# Nanobody mutations at the surface of an NlpC/P60 protein

A phenylalanine, the last of three in a row, ended the chain of the target, an NlpC/P60 domain-containing protein from the bacterial candidate phyla. Mutations in a nanobody against this protein were tried in succession, and each candidate was compared with the working design, the best obtained up to that point. All structures and effects on binding were computed, and none was measured.

Target sequence: MRKTVYFLLIFLFIFSGCVSPQKRGISNVRKGIVSDAKKYIGVKYKYGGTDPNGFDCSGFVQFVYRKNGIIIPRTVSEMEKVAVRVKNPKIGDIVTFSDPLHVGILIGGNKFIHSSSSRGVVIDKLSEKWYKNKIRGYFTFFF

Starting nanobody: EVQLVESGGGVVQPGGSLRLSCVASRITFRLINMAWYRQTPGNQRDWLATILRRSYTEYADSVKGRFTVSRDNAKNTVYLQMNSLRPEDTALYYCRDNVNKYWGQGTLVTVSS

Structure prediction before any mutation:
Amino acid sequence: MRKTVYFLLIFLFIFSGCVSPQKRGISNVRKGIVSDAKKYIGVKYKYGGTDPNGFDCSGFVQFVYRKNGIIIPRTVSEMEKVAVRVKNPKIGDIVTFSDPLHVGILIGGNKFIHSSSSRGVVIDKLSEKWYKNKIRGYFTFFF
Amino acid sequence: EVQLVESGGGVVQPGGSLRLSCVASRITFRLINMAWYRQTPGNQRDWLATILRRSYTEYADSVKGRFTVSRDNAKNTVYLQMNSLRPEDTALYYCRDNVNKYWGQGTLVTVSS
Repeated sequence: MRKTVYFLLIFLFIFSGCVSPQKRGISNVRKGIVSDAKKYIGVKYKYGGTDPNGFDCSGFVQFVYRKNGIIIPRTVSEMEKVAVRVKNPKIGDIVTFSDPLHVGILIGGNKFIHSSSSRGVVIDKLSEKWYKNKIRGYFTFFF
Repeated sequence: EVQLVESGGGVVQPGGSLRLSCVASRITFRLINMAWYRQTPGNQRDWLATILRRSYTEYADSVKGRFTVSRDNAKNTVYLQMNSLRPEDTALYYCRDNVNKYWGQGTLVTVSS
């Protein structure tokens, strides 16, 4: 894209304070996931939904990951099988919940973004009473 | 830094088969997801197949049933078995490390009668 070329030219003339292209890998992907997820705040919940006409919980996460070039499973159960469970997750990693089985994307600051069955795509806090006792785990698709 | 090298391309007749290989270096192959893409002249790279941990796979509708992605972690290699090849499968084929966004150089597949 034209914007990418513009930023690369700036990088070539400025060494100080800039991250080189070869150090931007996984960190840039994680930031892209968070940034793209936020663009869909307010999209309605739709059972079986996988696009901006409406998302279910795992369809939202899958869609955002796919926009960032990463194919992940359709269902929360398969996501948990395929991903790596982690104790100390980073932004862009997923969080899963029980009762009902649910998934969101971690965005930092004790917060996650998800497609809520009642509110559509929203940001919620992991510390909220409804969520904190239902966390199944944190999982990464990064290494 | 990851290096990806594709091989196994060539000329084949319609209905034929090819097996492409992608060798990855400097990476713990068991923990990454790998994908195959192809590109025809003048077009964007099209996703074909992805393989994840525990051999979870996904395919584009255009190749489902004809192409099979697999991997050999001991050899740091991902394969694309391509069967029932058609002239429209003619393309430059790339493997990709989807997490780190690295591409190989590509291997050319030509399907012609």

Residues were numbered sequentially along each chain rather than by an antibody scheme. The starting nanobody had no reliable placement on the target.

## The nanobody's binding loops

The combination of L31F in CDR1 with R53E and R54Y in CDR2 was predicted to impair binding. It added aromatic bulk and made CDR2 more negative, but neither design could be placed reliably, so no contact explained the result. The starting sequence was kept.

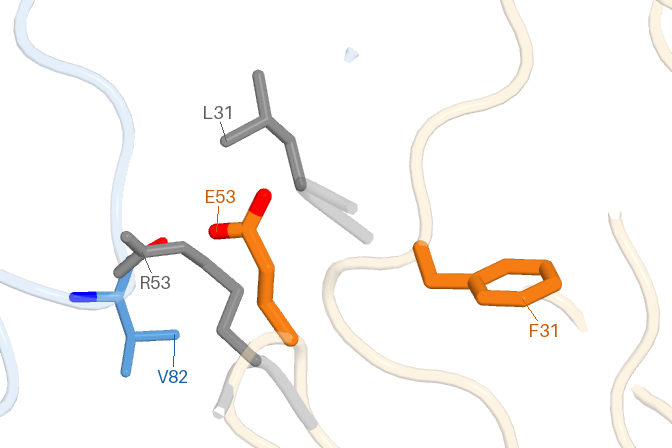
R53E and L31F near target Val82, with the old binder laid onto the new pose, old side chains in gray, new ones in orange and the target in blue. These views use one predicted model apiece and draw its polar contacts as dashes; some don't hold up in repeat predictions, and the text doesn't count them.

With N100R in CDR3, predicted affinity increased greatly. The nanobody took up a defined position, with its Arg100 lying against target Gln22 and Ile26. Arginine reaches farther than asparagine, and its hydrocarbon stem probably suited the isoleucine. This candidate became the working design.

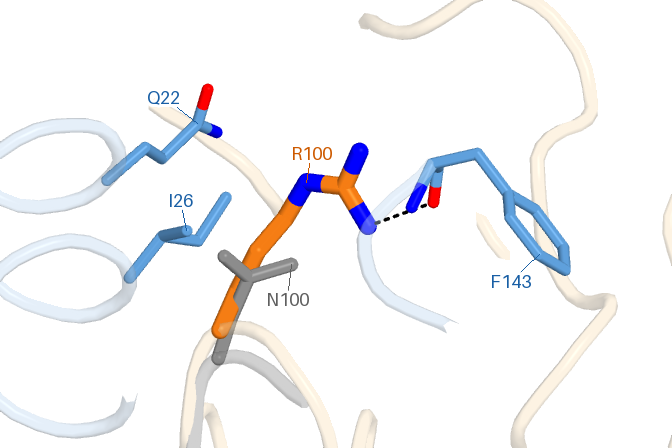
N100R with target Gln22, Ile26 and Phe143.

## CDR2 and the surface around target Val82

L52N in CDR2 was expected to hurt binding severely. Leu52 had rested on target Val82, whereas the asparagine variant had no dependable binding position. A polar amide was probably a poor substitute in this hydrophobic contact, and leucine stayed.

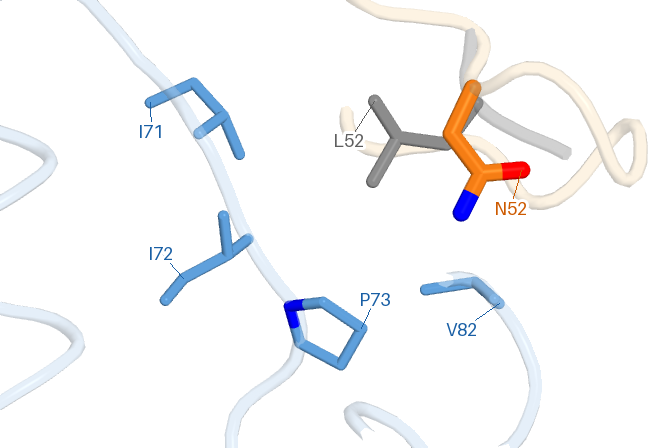
L52N laid onto the earlier pose, beside target Ile71, Pro73 and Val82.

A candidate carrying R53G in CDR2 and N98D in CDR3 was predicted to bind far more weakly. Arg53 had hydrogen-bonded to the backbone of target Val82 and lain against Val84 and Phe143, while the binder's Asn98 only grazed target Gly69 and Ile70. The candidate could not be placed with confidence and was dropped. Loss of the arginine seemed the likelier cause, although the mutations were not separated.

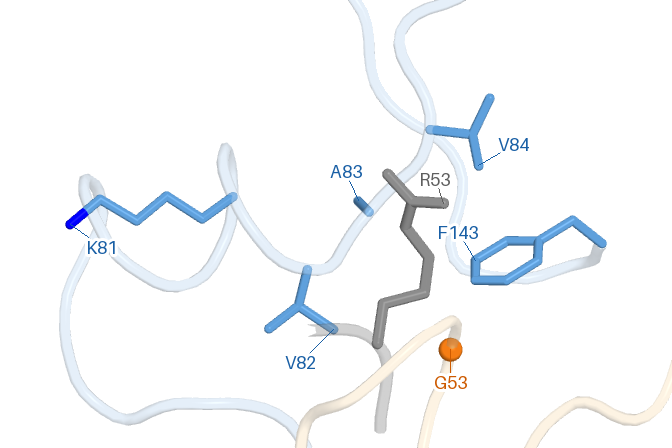
R53G with target Val82, Val84 and Phe143.

Predicted affinity decreased sharply with Y56M in CDR2. Tyr56 had covered target Pro73 and Val82, and no reliable complex remained with methionine. Rings stack well against proline, so shape may have mattered beyond hydrophobicity alone. Tyrosine was retained.

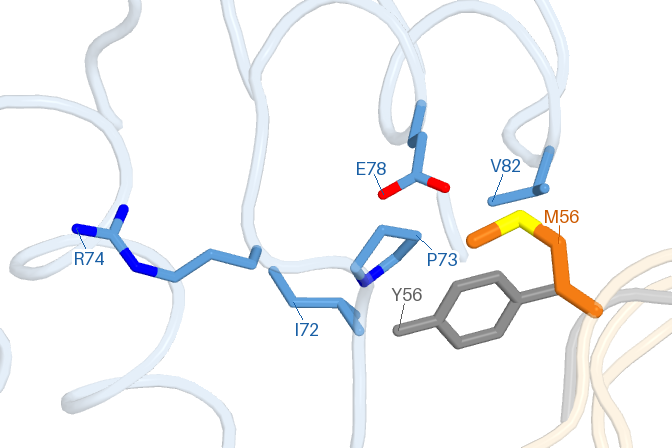
Y56M laid onto the earlier pose, near target Pro73, Glu78 and Val82.

Together, L52Y in CDR2 and N98Y in CDR3 were predicted to impair binding greatly. Large rings replaced the leucine on target Val82 and the asparagine near target Gly69 and Ile70, and the placement became uncertain. Either ring could have crowded the interface, and neither was kept.

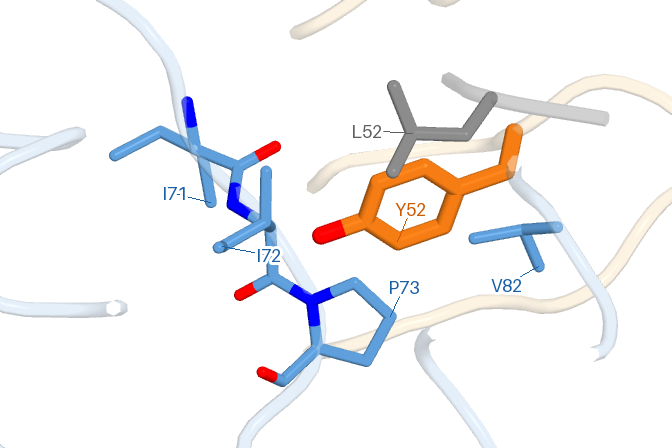
L52Y with target Ile71, Pro73 and Val82.

Pairing N33E in CDR1 with R53G was expected to hurt substantially. It introduced a charge where Asn33 had brushed the nonpolar target residues Ile70 and Phe141, and removed the arginine that spanned target Val82, Val84 and Phe143. Either change might have accounted for the loss of a defined pose, and the working design stood.

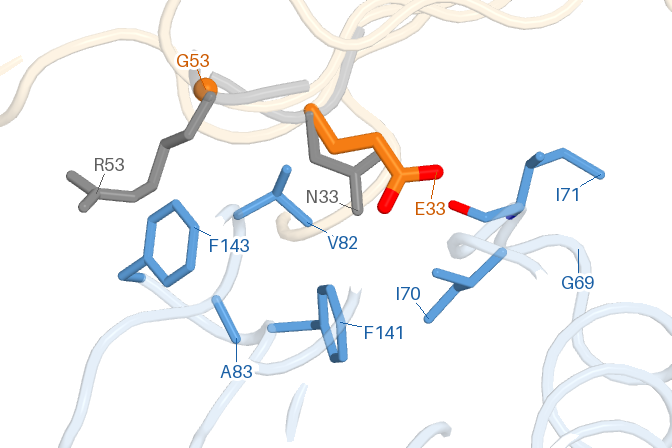
R53G and N33E laid onto the earlier pose, with target Ile70, Val82, Phe141 and Phe143.

The CDR2 mutant R54D was predicted to bind much more weakly. Arg54 had made only glancing contact with target Lys81 and Val82, yet the aspartate variant lacked a credible pose. The contacts did not explain this, particularly as an acid near lysine might have seemed favorable. Arginine stayed.

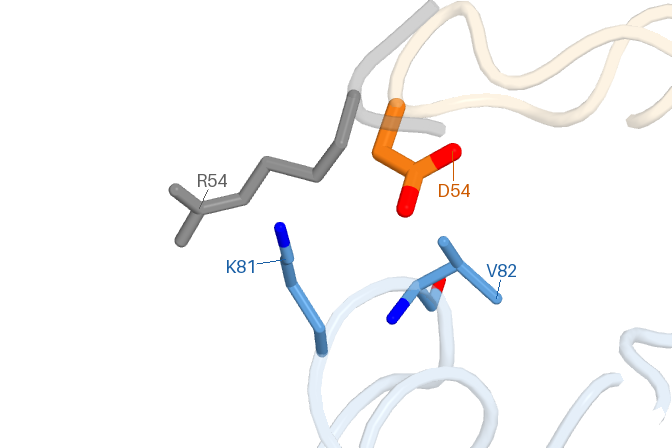
R54D laid onto the earlier pose, beside target Lys81 and Val82.

## The target loop around Ile71

N33Q in CDR1 and K101G in CDR3 were jointly predicted to improve binding. Where Asn33 had scarcely reached the target, the longer Gln33 packed against target Ile70 and Ile71 and hydrogen-bonded to the Ile71 backbone. Gly101 gave up the lysine's contact with target Val29 and its bond to the Asn68 backbone. The nanobody also shifted, so that its Arg54 bonded to the backbone of target Lys81 and its Glu58 formed a salt bridge with target Arg66. Both mutations were carried forward, though neither could be credited alone.

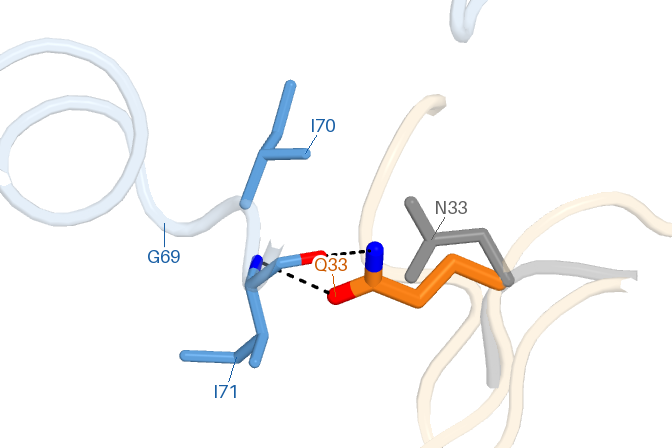
N33Q with target Gly69, Ile70 and Ile71, the old binder laid onto the new pose.

On its own, N98D in CDR3 was expected to help. Both residues bonded to target Arg24 through their own backbone, while the binder's neighboring Val99 gained contact with target Ile70. A small adjustment of the loop or attraction to the arginine may have contributed. Asp98 entered the working design.

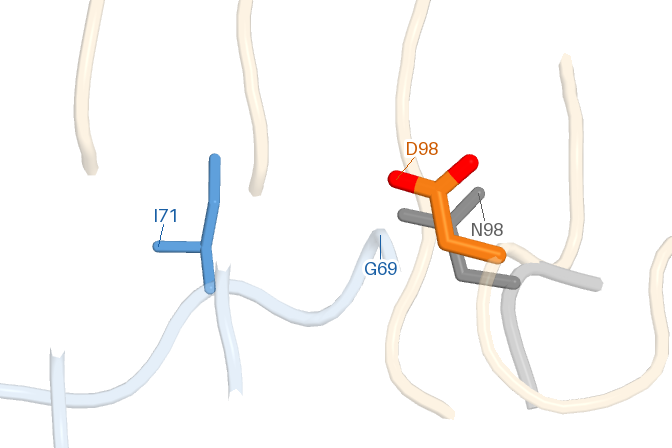
N98D with target Gly69 and Ile71.

With L31E in CDR1, T50V in CDR2 and the reversion D98N, predicted affinity increased. Glu31 lost the leucine's contact with target Phe143, and Val50 met target Ile71 as threonine had, but with a wholly nonpolar side chain. Asn98 now lay against that isoleucine and bonded to its backbone rather than to Arg24. In the shifted pose, the binder's Gln33 and Arg53 gained packing against target Phe143, and its Tyr56 against target Glu78, while its Glu58 and Val99 lost contacts. All three mutations were adopted, their separate effects unresolved.

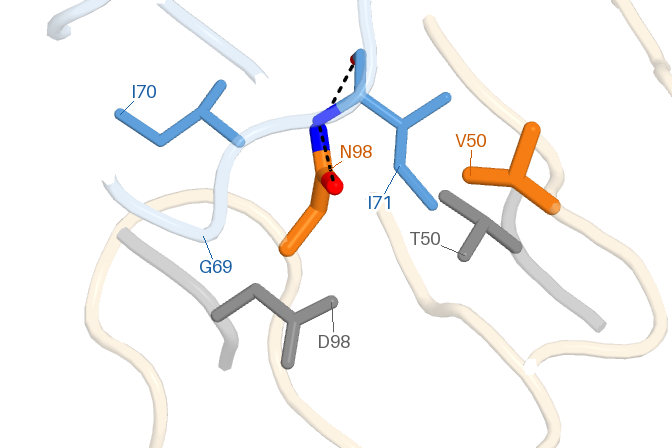
D98N and T50V with target Gly69, Ile70 and Ile71.

## Contacts from target Pro73 to the C-terminus

The CDR2 pair R53A and Y56R was predicted to impair binding severely. Alanine removed the side chain that had bonded to the backbone of target Val82 and Ala83, and arginine replaced the ring lying on target Pro73, Glu78 and Val82. No trustworthy pose remained, and the pair was discarded.

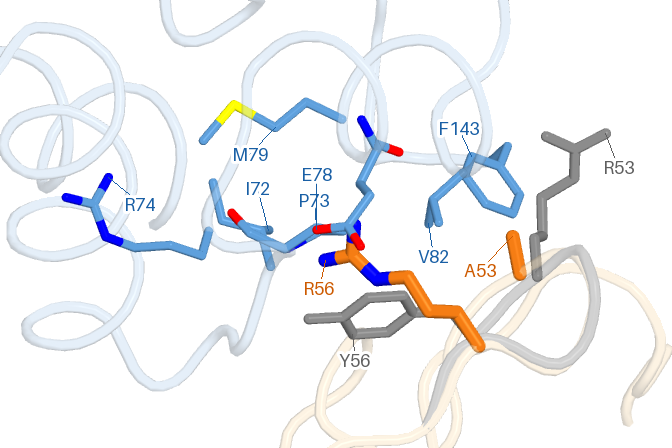
R53A and Y56R laid onto the earlier pose, with target Pro73, Glu78, Val82 and Phe143.

A candidate combining V50T and R53G in CDR2 with G101K in CDR3 was predicted to bind far more weakly. The nanobody moved, although Thr50 still met target Ile71 and Lys101 bonded to the backbone of target Asn68. Gly53 merely skimmed target Val82, having lost the arginine's hydrogen bonds and packing. That loss plausibly outweighed any gains, and the candidate was set aside.

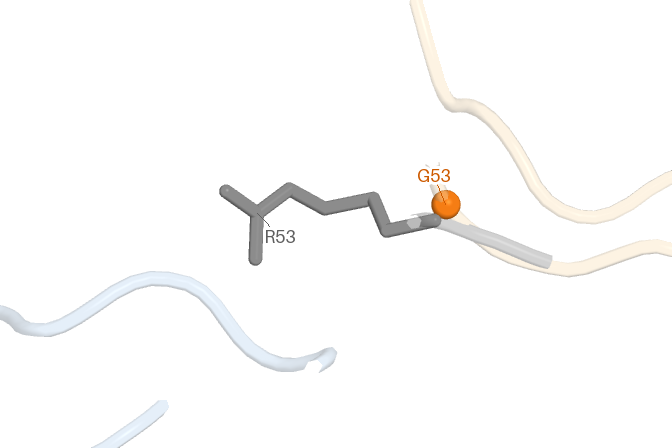
R53G with the old binder laid onto the new pose and no target residue near enough to draw.

R53M with R54Y was expected to hurt greatly. Methionine could in principle have preserved Arg53's nonpolar contacts, but not its bonds to the target backbone, while tyrosine replaced an arginine at the edge of target Lys81. The resulting placement was too uncertain to separate these effects, and both CDR2 arginines were retained.

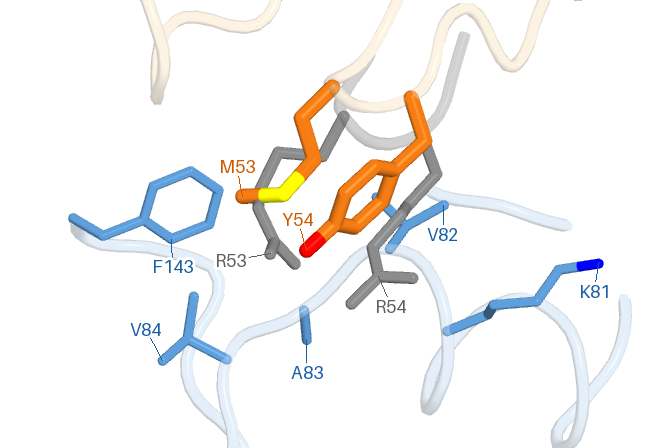
R53M and R54Y laid onto the earlier pose, with target Lys81, Val82, Ala83 and Phe143.

After Q33T in CDR1 and R100N in CDR3, predicted affinity decreased steeply. The shorter Thr33 lost the glutamine's contact with target Phe143, and Asn100, like the arginine in this working design, touched the target only lightly. As the pose shifted, the binder's Tyr56 left target Glu78 and its Arg96 left target Gly69. New contacts from its Glu58 and Asn98 apparently did not compensate, and neither mutation was kept.

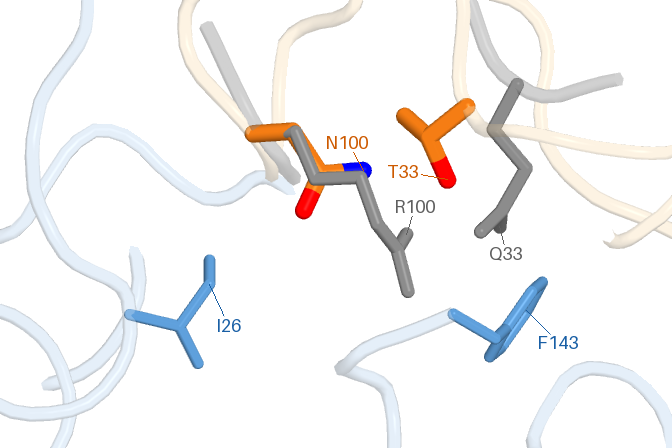
R100N and Q33T with target Ile26 and Phe143, the old binder laid onto the new pose.

E58Q in CDR2 with G101K in CDR3 was predicted to improve binding. Glu58 had by then been only loosely engaged, whereas Gln58, whose amide can donate a hydrogen bond, bonded to the backbone of target Ile72. Lys101 reached target Val29 and the Asn68 backbone, where glycine had only brushed Lys23. The pose shifted, returning the binder's Gln33 to target Ile71 and moving a bond of its Arg53 from the backbone of target Val82 to that of Lys81. The mutations joined the working design as a pair, without separate credit.

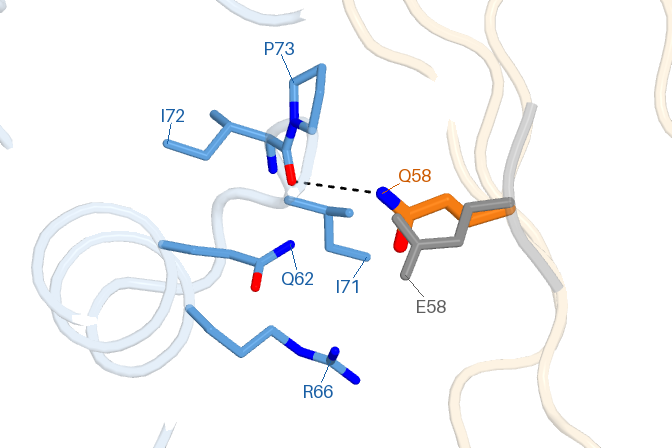
E58Q with target Gln62, Arg66, Ile71 and Ile72.

The candidate with I32V in CDR1 and R53F and Y56V in CDR2 was predicted to bind much more weakly. Ile32 had hardly met target Phe143, so the CDR2 changes were the likelier reason that no defined pose remained. Phenylalanine could not supply the arginine's bonds to the target backbone, and valine offered less surface than tyrosine to target Pro73 and Val82. The working design was unchanged.

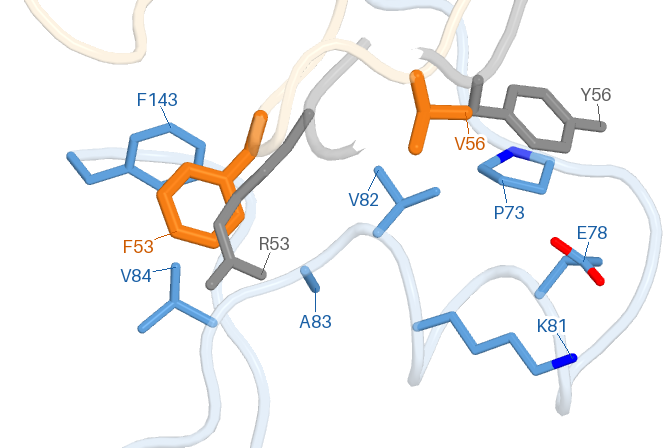
R53F and Y56V with target Pro73, Lys81, Val82 and Phe143.

R100N alone in CDR3 was expected to hurt binding greatly. Arg100 had lain along target Gln22 and Ile26 and bonded to the Phe143 backbone. Asn100 kept only the Gln22 contact, and the adjacent Lys101 slipped off target Val29. This suggested that arginine's reach mattered, and it was retained.

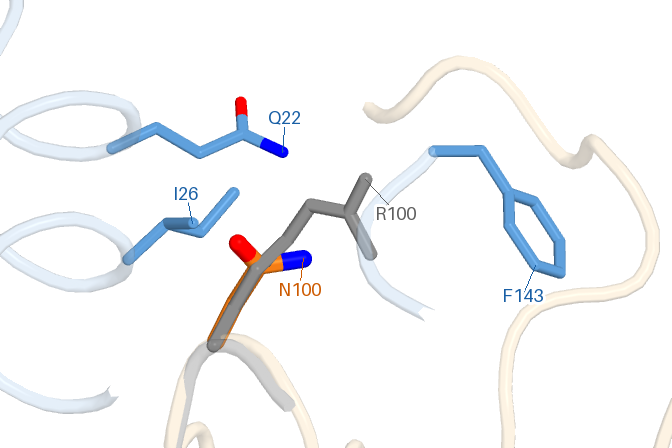
R100N with target Gln22, Ile26 and Phe143.

## The interface as a whole

The best design overall carried L31E, N33Q, T50V, E58Q and N100R. It had a confidently modelled interface and was predicted to bind far more tightly than the starting nanobody.

Final nanobody: EVQLVESGGGVVQPGGSLRLSCVASRITFREIQMAWYRQTPGNQRDWLAVILRRSYTQYADSVKGRFTVSRDNAKNTVYLQMNSLRPEDTALYYCRDNVRKYWGQGTLVTVSS

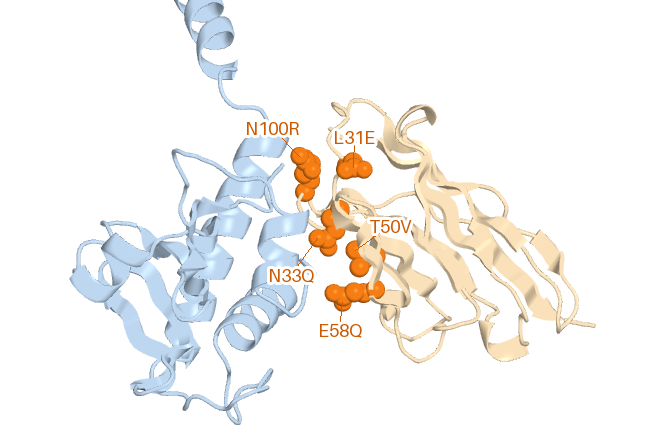
The final complex, with the target in pale blue, the binder in pale orange and side chains that differ from the start as orange spheres.

The predictions favored a binder that covered the target's nonpolar side chains while hydrogen-bonding to its exposed backbone. The binder's Gln33, Val50 and framework Trp47 gathered around target Ile71, its Leu52 and Tyr56 covered target Pro73 and Val82, and its Val99 met target Ile70 and Phe142. Long hydrogen-bond donors on the binder reached the target backbone: glutamine at 33 and 58, arginine at 53, 54 and 100, and lysine at 101.

Single mutations gave the clearest support for a nonpolar leucine at 52, an aromatic tyrosine at 56 and arginines at 54 and 100. Arg53 was never changed alone, but every candidate lacking it was predicted to bind more weakly. The predictions therefore argued against replacing that arginine, making position 52 polar or position 54 acidic, removing the ring at 56, or shortening the side chain at 100.